# Nanobody variants against a Streptomyces MmoB/DmpM family protein

The starting design is a 120-residue nanobody that sits across an acidic helix and a neighboring strand of its target, an MmoB/DmpM family protein from Streptomyces. All structures and outcomes here are computational predictions, and real binding may differ.

Target: MGTVSGEEQHNAAKMVGPVIRGTDSELAEAIIVAIEEDNQGKTVEVIDRGGYIRIQVEWECRLTRASLESELGSPYPLSQIESVLTAFAGRMKTTEEQLIWCLERRETGDADS

Starting nanobody: QVQLQESGGGLVQAGGSLRLSCAASGSVDRILGMGWYRQAPGKEREFVAGIYILGNTKYADSVKGRFTISRDNDTVYLQMNSLKPEDTAVYYCAASLSGSSPRSGRLDYWGQGTQVTVSS

Modelled complex:
């Protein structure tokens, strides 16, 4: 009989980014590499949970069409990412050029609330 | 921090095989990819094979069909078959960690290298 120990409720409230299917591993890897490129200087956490891959960055995670197409070697309109995007943390902002996952701003003296 | 330790190099006759191993330790949960580079005396270090976090592999043209990269947990292997004298080099394991670009050739960590010598 095993004992489950350790918990790790790490500070997930700061983490944002997509959860994608890993069934097309080449596309999934291209997304990971593009996110690495678009968030330089930040740690990009990649967590494989049995076919779904959680990609997390503190505060803001950006994925540009340019970086993704560079990895794929072919055009990829960002709207097509919906076919593999199963969930995300944070608020997702979409343009033709990029996807951004971010926390809502809640700063004293800023978008106050 | 990650440390990489290569092993498995040695002397082998042409046509023979060797299997290199690279064991990673330290902050291994941040590794996004691992691979092998080699450098012969007087030549530039060149890419040999790589394996990325989801298992996709890449090979230099000069080794395709003869070398196979694989991974088991935090250890990466390079099976080298049909070895030729021109494969003689010091083979280096390298790793890319989160926060760097694995495709730019900027690898965060390198092993000390293991010598492979293929005699005719």
């Amino acid at each position: 009989m095993g004992t489950v120990s350790g918990e790790e409720q790490h500070n997930a409230a700061k983490m944002v980014g997509p959860v994608i299917r890993g069934t097309d591993s080449e596309l999934a890897e291209a997304i990971i590499v593009a996110i690495e490129e678009d968030n330089q200087g930040k740690t990009v956490e990649v967590i494989d949970r049995g076919g779904y891959i959680r990609i997390q960055v503190e505060w803001e995670c950006r994925l540009t069409r340019a970086s993704l197409e560079s990895e794929l070697g072919s055009p990829y309109p960002l709207s097509q990412i919906e076919s593999v995007l199963t969930a995300f943390a944070g608020r997702m902002k979409t343009t033709e050029e990029q996807l951004i996952w971010c926390l809502e701003r809640r700063e004293t003296g800023d978008a106050d609330s | 921090q990650v440390q990489l330790q290569e092993s498995g190099g040695g002397l082998v006759q042409a046509g023979g095989s060797l299997r290199l191993s690279c064991a990673a330790s330290g902050s291994v949960d941040r590794i996004l990819g691992m691979g092998w580079y080699r450098q012969a005396p007087g030549k530039e270090r060149e890419f040999v094979a790589g394996i990325y976090i989801l298992g996709n592999t890449k090979y230099a043209d000069s080794v395709k069909g003869r070398f196979t990269i694989s991974r088991d947990n935090d250890t990466v292997y390079l099976q080298m078959n049909s070895l030729k004298p021109e494969d003689t080099a010091v083979y280096y394991c390298a790793a890319s960690l989160s926060g760097s670009s694995p495709r730019s050739g900027r690898l965060d960590y390198w092993g000390q290298g293991t010598q492979v010598t293929v005699s005719s």

Numbering is sequential along each chain, not by an antibody scheme. In CDR2, Leu54 packs against target Ala28, Glu29, Ile32 and Ile53, while Tyr52 covers target Glu29 and Val33. Binder Ile53 meets target Val46, and Asn56 hydrogen-bonds to target Ser25 and Glu29. CDR1 Leu32 rests on target Glu36, which accepts hydrogen bonds from CDR3 Ser98 and the Gly99 backbone. Binder Arg103 forms a salt bridge with target Glu71. This design is the first reference, and any variant that improves on the reference replaces it.

1. N56S/S98L/G99I/R103S scores far below the reference. The edits alter the hydrogen-bonding partners of target Ser25, Glu29 and Glu36 and remove the charge paired with target Glu71. No reliable pose remains, and the loss cannot be assigned to one edit.

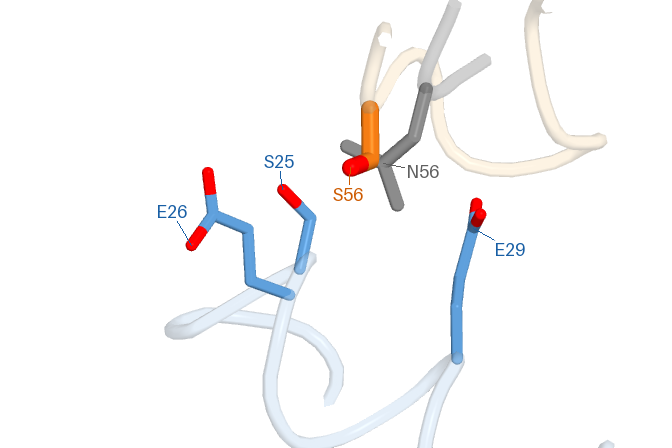
N56S beside target Ser25, Glu26 and Glu29, with the old side chain gray, the new one orange and target residues blue. The close-ups each come from a single predicted structure, whose polar contacts are dashed; the text goes by what most predictions agree on, which may be fewer bonds.

2. G33V/S98L is computed to be favorable and becomes the reference. Binder Ser98 had hydrogen-bonded to target Glu36 and the Val44 backbone; Leu98 instead packs against target Val46, and the pose shifts. Covering this nonpolar strand residue plausibly outweighs the lost bonds. CDR1 position 33 makes no consistent contact before or after, although Val33 could contribute indirectly.

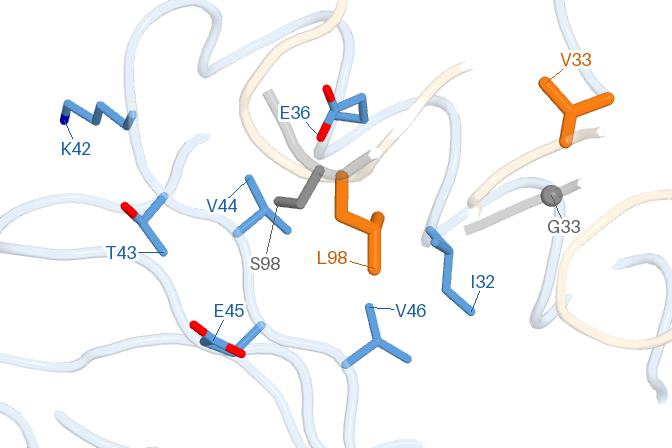
S98L and G33V, with target Ile32, Glu36, Val44 and Val46.

3. Y52K/G55N/G99Y/R103S gives a large predicted loss, with no dependable placement. Lys52 removes the ring covering target Val33, and Tyr99 adds bulk beside target Glu36. Ser103 gives up an arginine that now pairs with target Glu37 and hydrogen-bonds to target Ser67. Binder Gly55 only grazes the target, but could matter for loop shape.

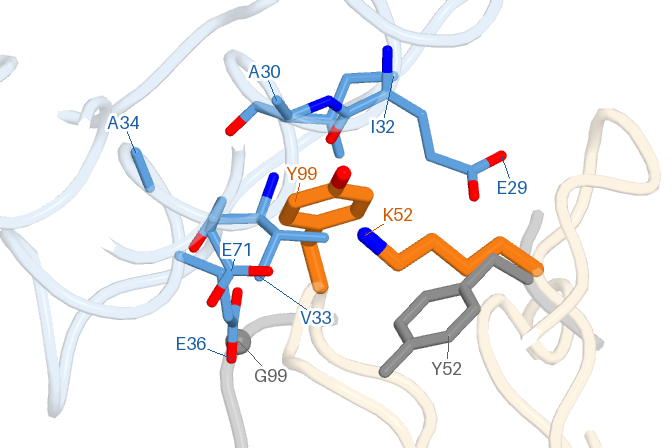
G99Y and Y52K overlaid on the reference pose, near target Glu29, Val33 and Glu36.

4. G99V/R103L is expected to reduce affinity sharply. The pose is uncertain, but branched Val99 may hinder the backbone's approach to target Glu36, and Leu103 cannot form the salt bridge with target Glu37.

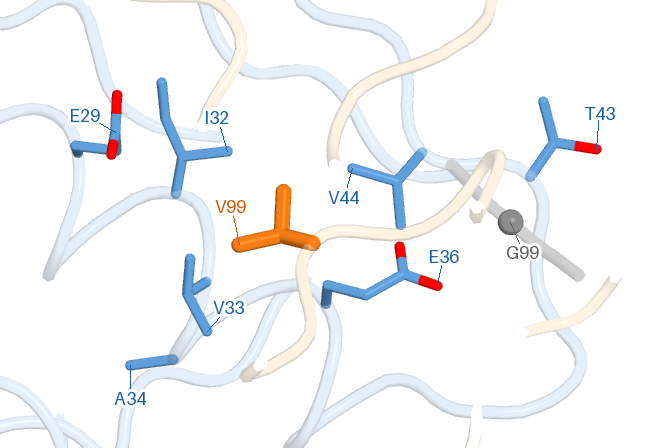
G99V overlaid on the reference pose, near target Glu36, Thr43 and Val44.

5. Y52L/L98P/P102L/R103D is computed to be strongly unfavorable and has no clear pose. Binder Tyr52 and Leu98 had covered target Val33 and Val46, whereas Pro102 only brushed target Gln40. Proline at 98 may distort CDR3, and Asp103 could be repelled by target Glu37.

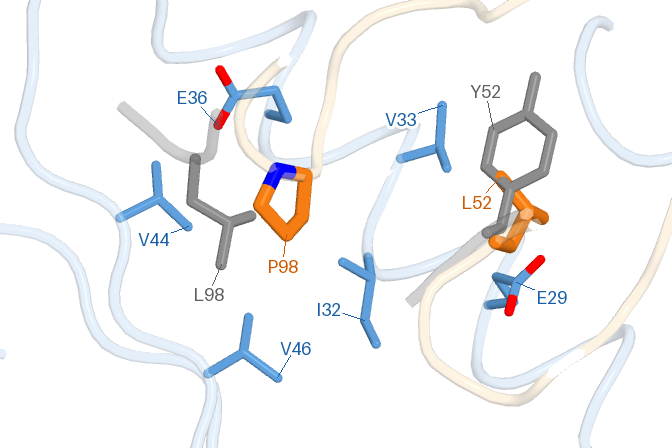
L98P and Y52L overlaid on the reference pose, near target Glu29, Val33 and Val46.

6. D29S/M34V/G99S/S100D scores above the reference, and all four edits are carried forward. Binder Ser99 keeps the backbone hydrogen bond to target Glu36, adds one through its hydroxyl, and bonds backbone to backbone with target Val44. Binder Arg106 also gains a salt bridge with target Glu37. Asp100 only skims target Thr43, and the CDR1 edits make no lasting contact. Ser99 is thus the likeliest contributor, though it is not tested alone.

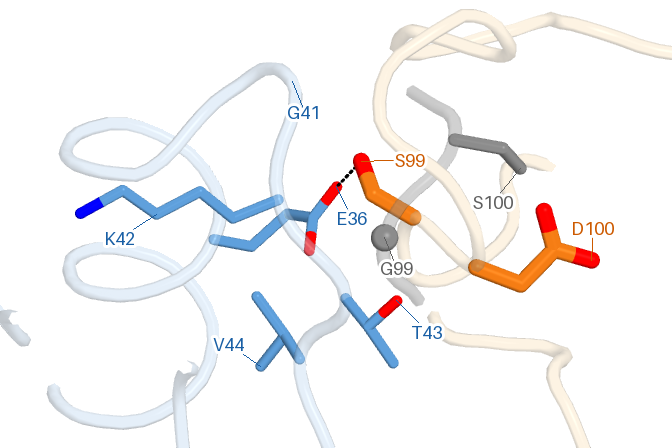
G99S and S100D, with target Glu36, Thr43 and Val44.

7. For L54P/G55P/N56G/R106Q, the predicted loss is large, and the binder cannot be placed reliably. Consecutive prolines probably reshape CDR2, where Leu54 supplies both packing and a backbone hydrogen bond to target Glu29. Gly56 has no side chain to offer target Ser25, and Gln106 lacks the charge that paired with target Glu37.

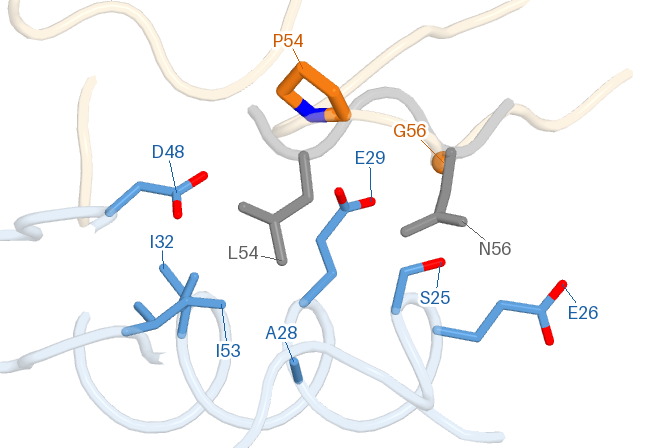
L54P and N56G overlaid on the reference pose, near target Ser25, Glu29 and Ile32.

8. R30K/V33I/I53M/S99G scores far below the reference. Binder Arg30 had bonded to the target Val44 backbone and paired with target Glu45; Lys30 holds neither contact, suggesting that charge alone is insufficient. Gly99 retains only its backbone bond to target Glu36, and the binder's Arg106 salt bridge disappears. Met53 trades packing on target Ile32 for Val46 and a backbone bond to Glu29, while binder Ile33 stays off the interface. The lost polar contacts are a plausible cause.

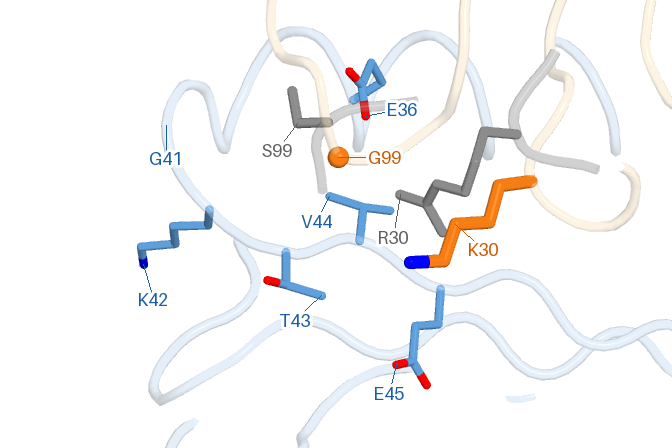
S99G and R30K, with target Glu36, Val44 and Glu45.

9. P102Y/L107Q is expected to enhance affinity greatly and becomes the reference. Neither new CDR3 residue contacts the target consistently, and Pro102 had only grazed target Gly41. However, binder Ser101 now packs against target Lys42 and hydrogen-bonds to target Thr43 through both backbone and hydroxyl. Removing proline may let the loop settle against the strand, although the two edits are not separated.

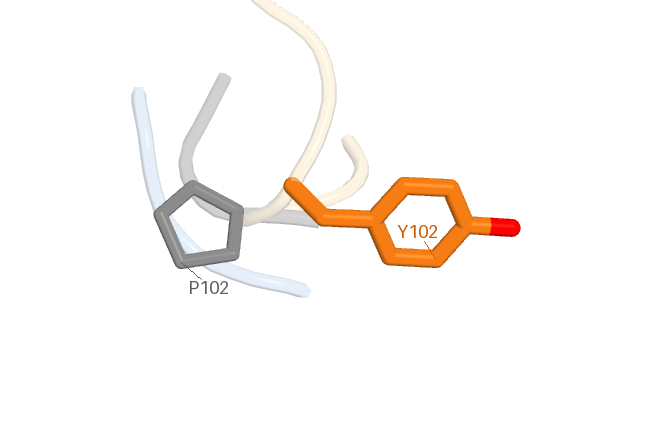
P102Y, with the earlier binder laid onto the new pose and no target residue close enough to draw.

10. I53L/L54R/S99R/S101W brings a large predicted loss and leaves the pose in doubt. Arg54 puts a charge where leucine met target Ala28, Ile32 and Ile53. Arg99 and Trp101 may be too bulky for the sites where serines bond to target Glu36, Thr43 and Glu58.

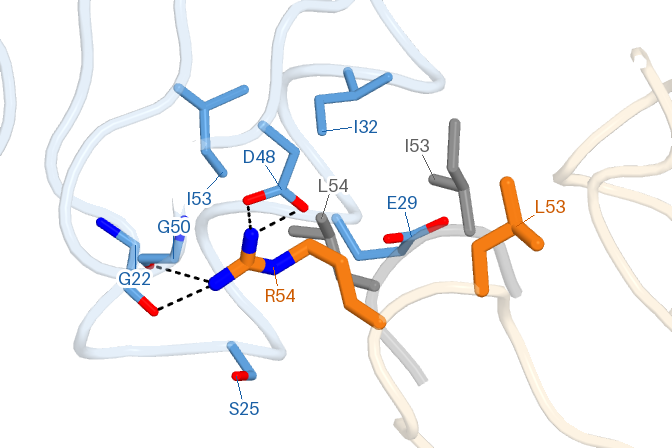
L54R and I53L, with target Glu29, Ile32, Asp48 and Ile53.

11. L98F/S101E is computed to be highly unfavorable. Without a settled pose, the reasons are tentative: Phe98 may fit target Val46 less well than leucine, and Glu101 brings negative charge to where serine bonded with target Glu58.

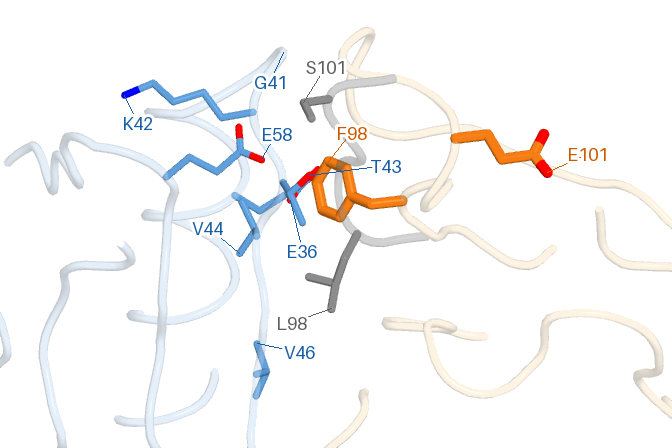
L98F and S101E overlaid on the reference pose, near target Thr43, Val46 and Glu58.

12. With N56L/D100N, the design scores far below the reference and has no reliable placement. Leucine resembles asparagine in size but cannot reproduce its side-chain hydrogen bonds to target Ser25 and Glu29. Binder Asp100 only brushes target Lys42 and Thr43, so position 56 is the stronger suspect.

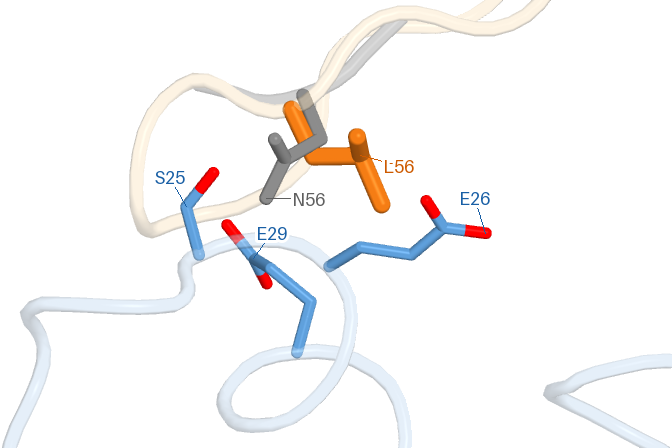
N56L, with target Ser25, Glu26 and Glu29.

13. L54Y/N56D/L98H/S99R is expected to reduce affinity substantially, and its pose is unresolved. Two packing leucines become more polar rings, Asp56 would face the like charges of target Glu26 and Glu29, and Arg99 removes the hydroxyl bonded to target Glu36. Any of these could contribute.

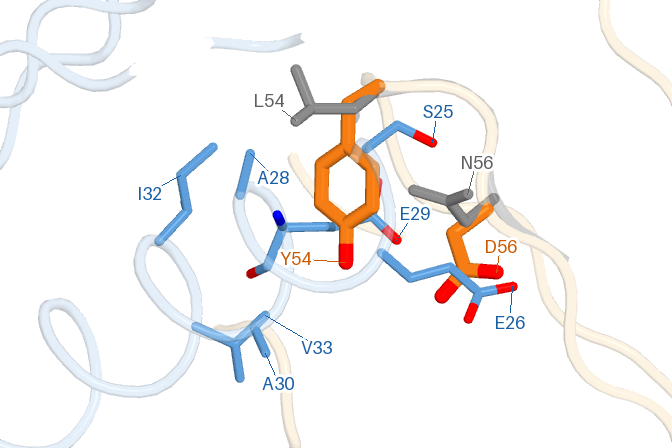
L54Y and N56D overlaid on the reference pose, near target Ser25, Glu26, Glu29 and Ile32.

14. I53L/K58N produces a large predicted loss, with no trustworthy pose. Binder Ile53 lies against target Ile32 and Val46, while Lys58 has only marginal contact with target Glu71. Side-chain branching or long-range attraction may matter, but the contacts do not readily explain so large an effect.

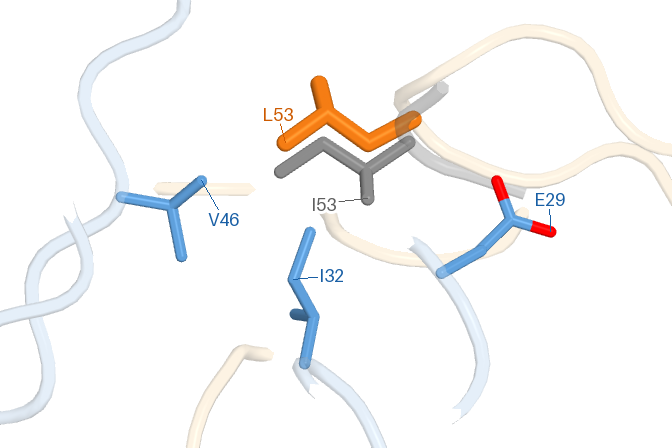
I53L overlaid on the reference pose, near target Glu29, Ile32 and Val46.

15. L32Q/Y52T/K58T/L98K is computed to be strongly unfavorable. Side chains that packed against target Glu36, Val33 and Val46 become smaller, more polar or charged. No dependable pose emerges, consistent with weakened packing across all three CDRs.

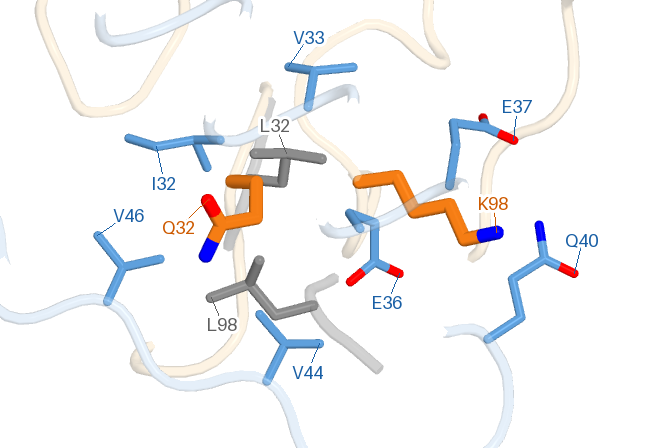
L32Q and L98K overlaid on the reference pose, near target Val33, Glu36 and Val46.

16. S99D/D100Y scores far below the reference, and its placement is uncertain. Asp99 replaces a hydrogen-bond donor to target Glu36 with a carboxylate that probably repels it. Tyr100 adds bulk at a position that had only skimmed target Lys42 and Thr43.

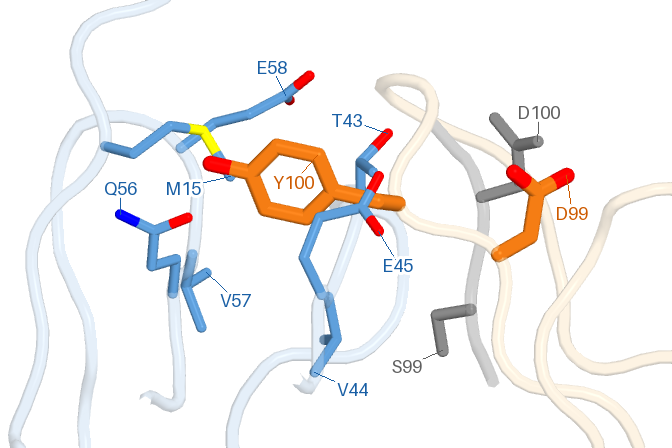
S99D and D100Y overlaid on the reference pose, near target Thr43, Val44 and Glu58.

17. I53K/K58R is expected to reduce affinity greatly and yields no clear pose. Arg58 preserves a peripheral positive charge, so the likelier cause is charged Lys53 facing nonpolar target Ile32 and Val46.

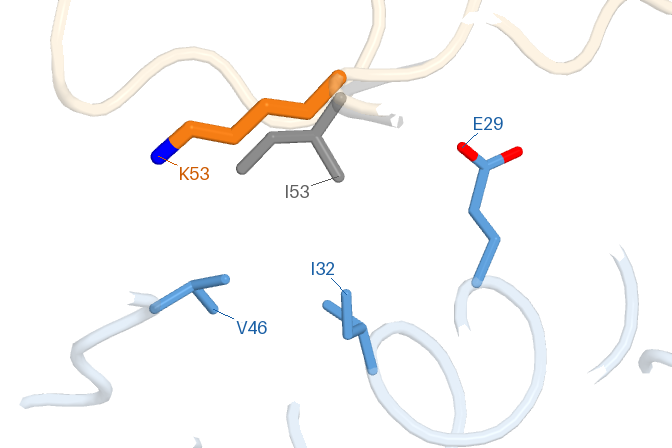
I53K overlaid on the reference pose, near target Glu29, Ile32 and Val46.

The best design is variant 9, which carries D29S/G33V/M34V/S98L/G99S/S100D/P102Y/L107Q. It scores far above the starting design, and its interface is predicted with confidence.

Final nanobody: QVQLQESGGGLVQAGGSLRLSCAASGSVSRILVVGWYRQAPGKEREFVAGIYILGNTKYADSVKGRFTISRDNDTVYLQMNSLKPEDTAVYYCAASLLSDSYRSGRQDYWGQGTQVTVSS

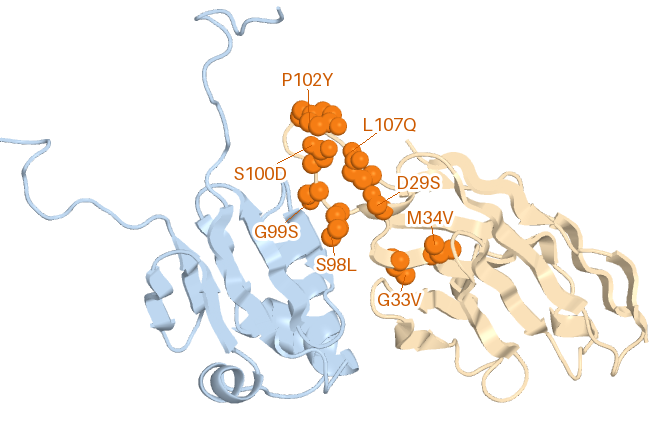
The final complex, with the target pale blue, the binder pale orange and side chains that differ from the start as orange spheres.

The predictions favor a nonpolar center bordered by closely fitted hydrogen bonds. Binder Ile53, Leu54 and Leu98 supply aliphatic packing over target Ala28, Ile32, Val46 and Ile53, while binder Tyr52 and Leu32 cover the helix. Around them, the Asn56 amide engages target Ser25 and Glu29, and Arg30 reaches target Val44 and Glu45. Small hydroxyl side chains at binder positions 99 and 101 suit target Glu36, Thr43 and Glu58, possibly helped by the absence of proline at 102.

Because every variant combines edits, these preferences are inferences. The predictions favor keeping charge out of binder positions 53, 54 and 98, acids out of 56, 99 and 101, bulk out of 99 and 101, and proline out of the packing positions.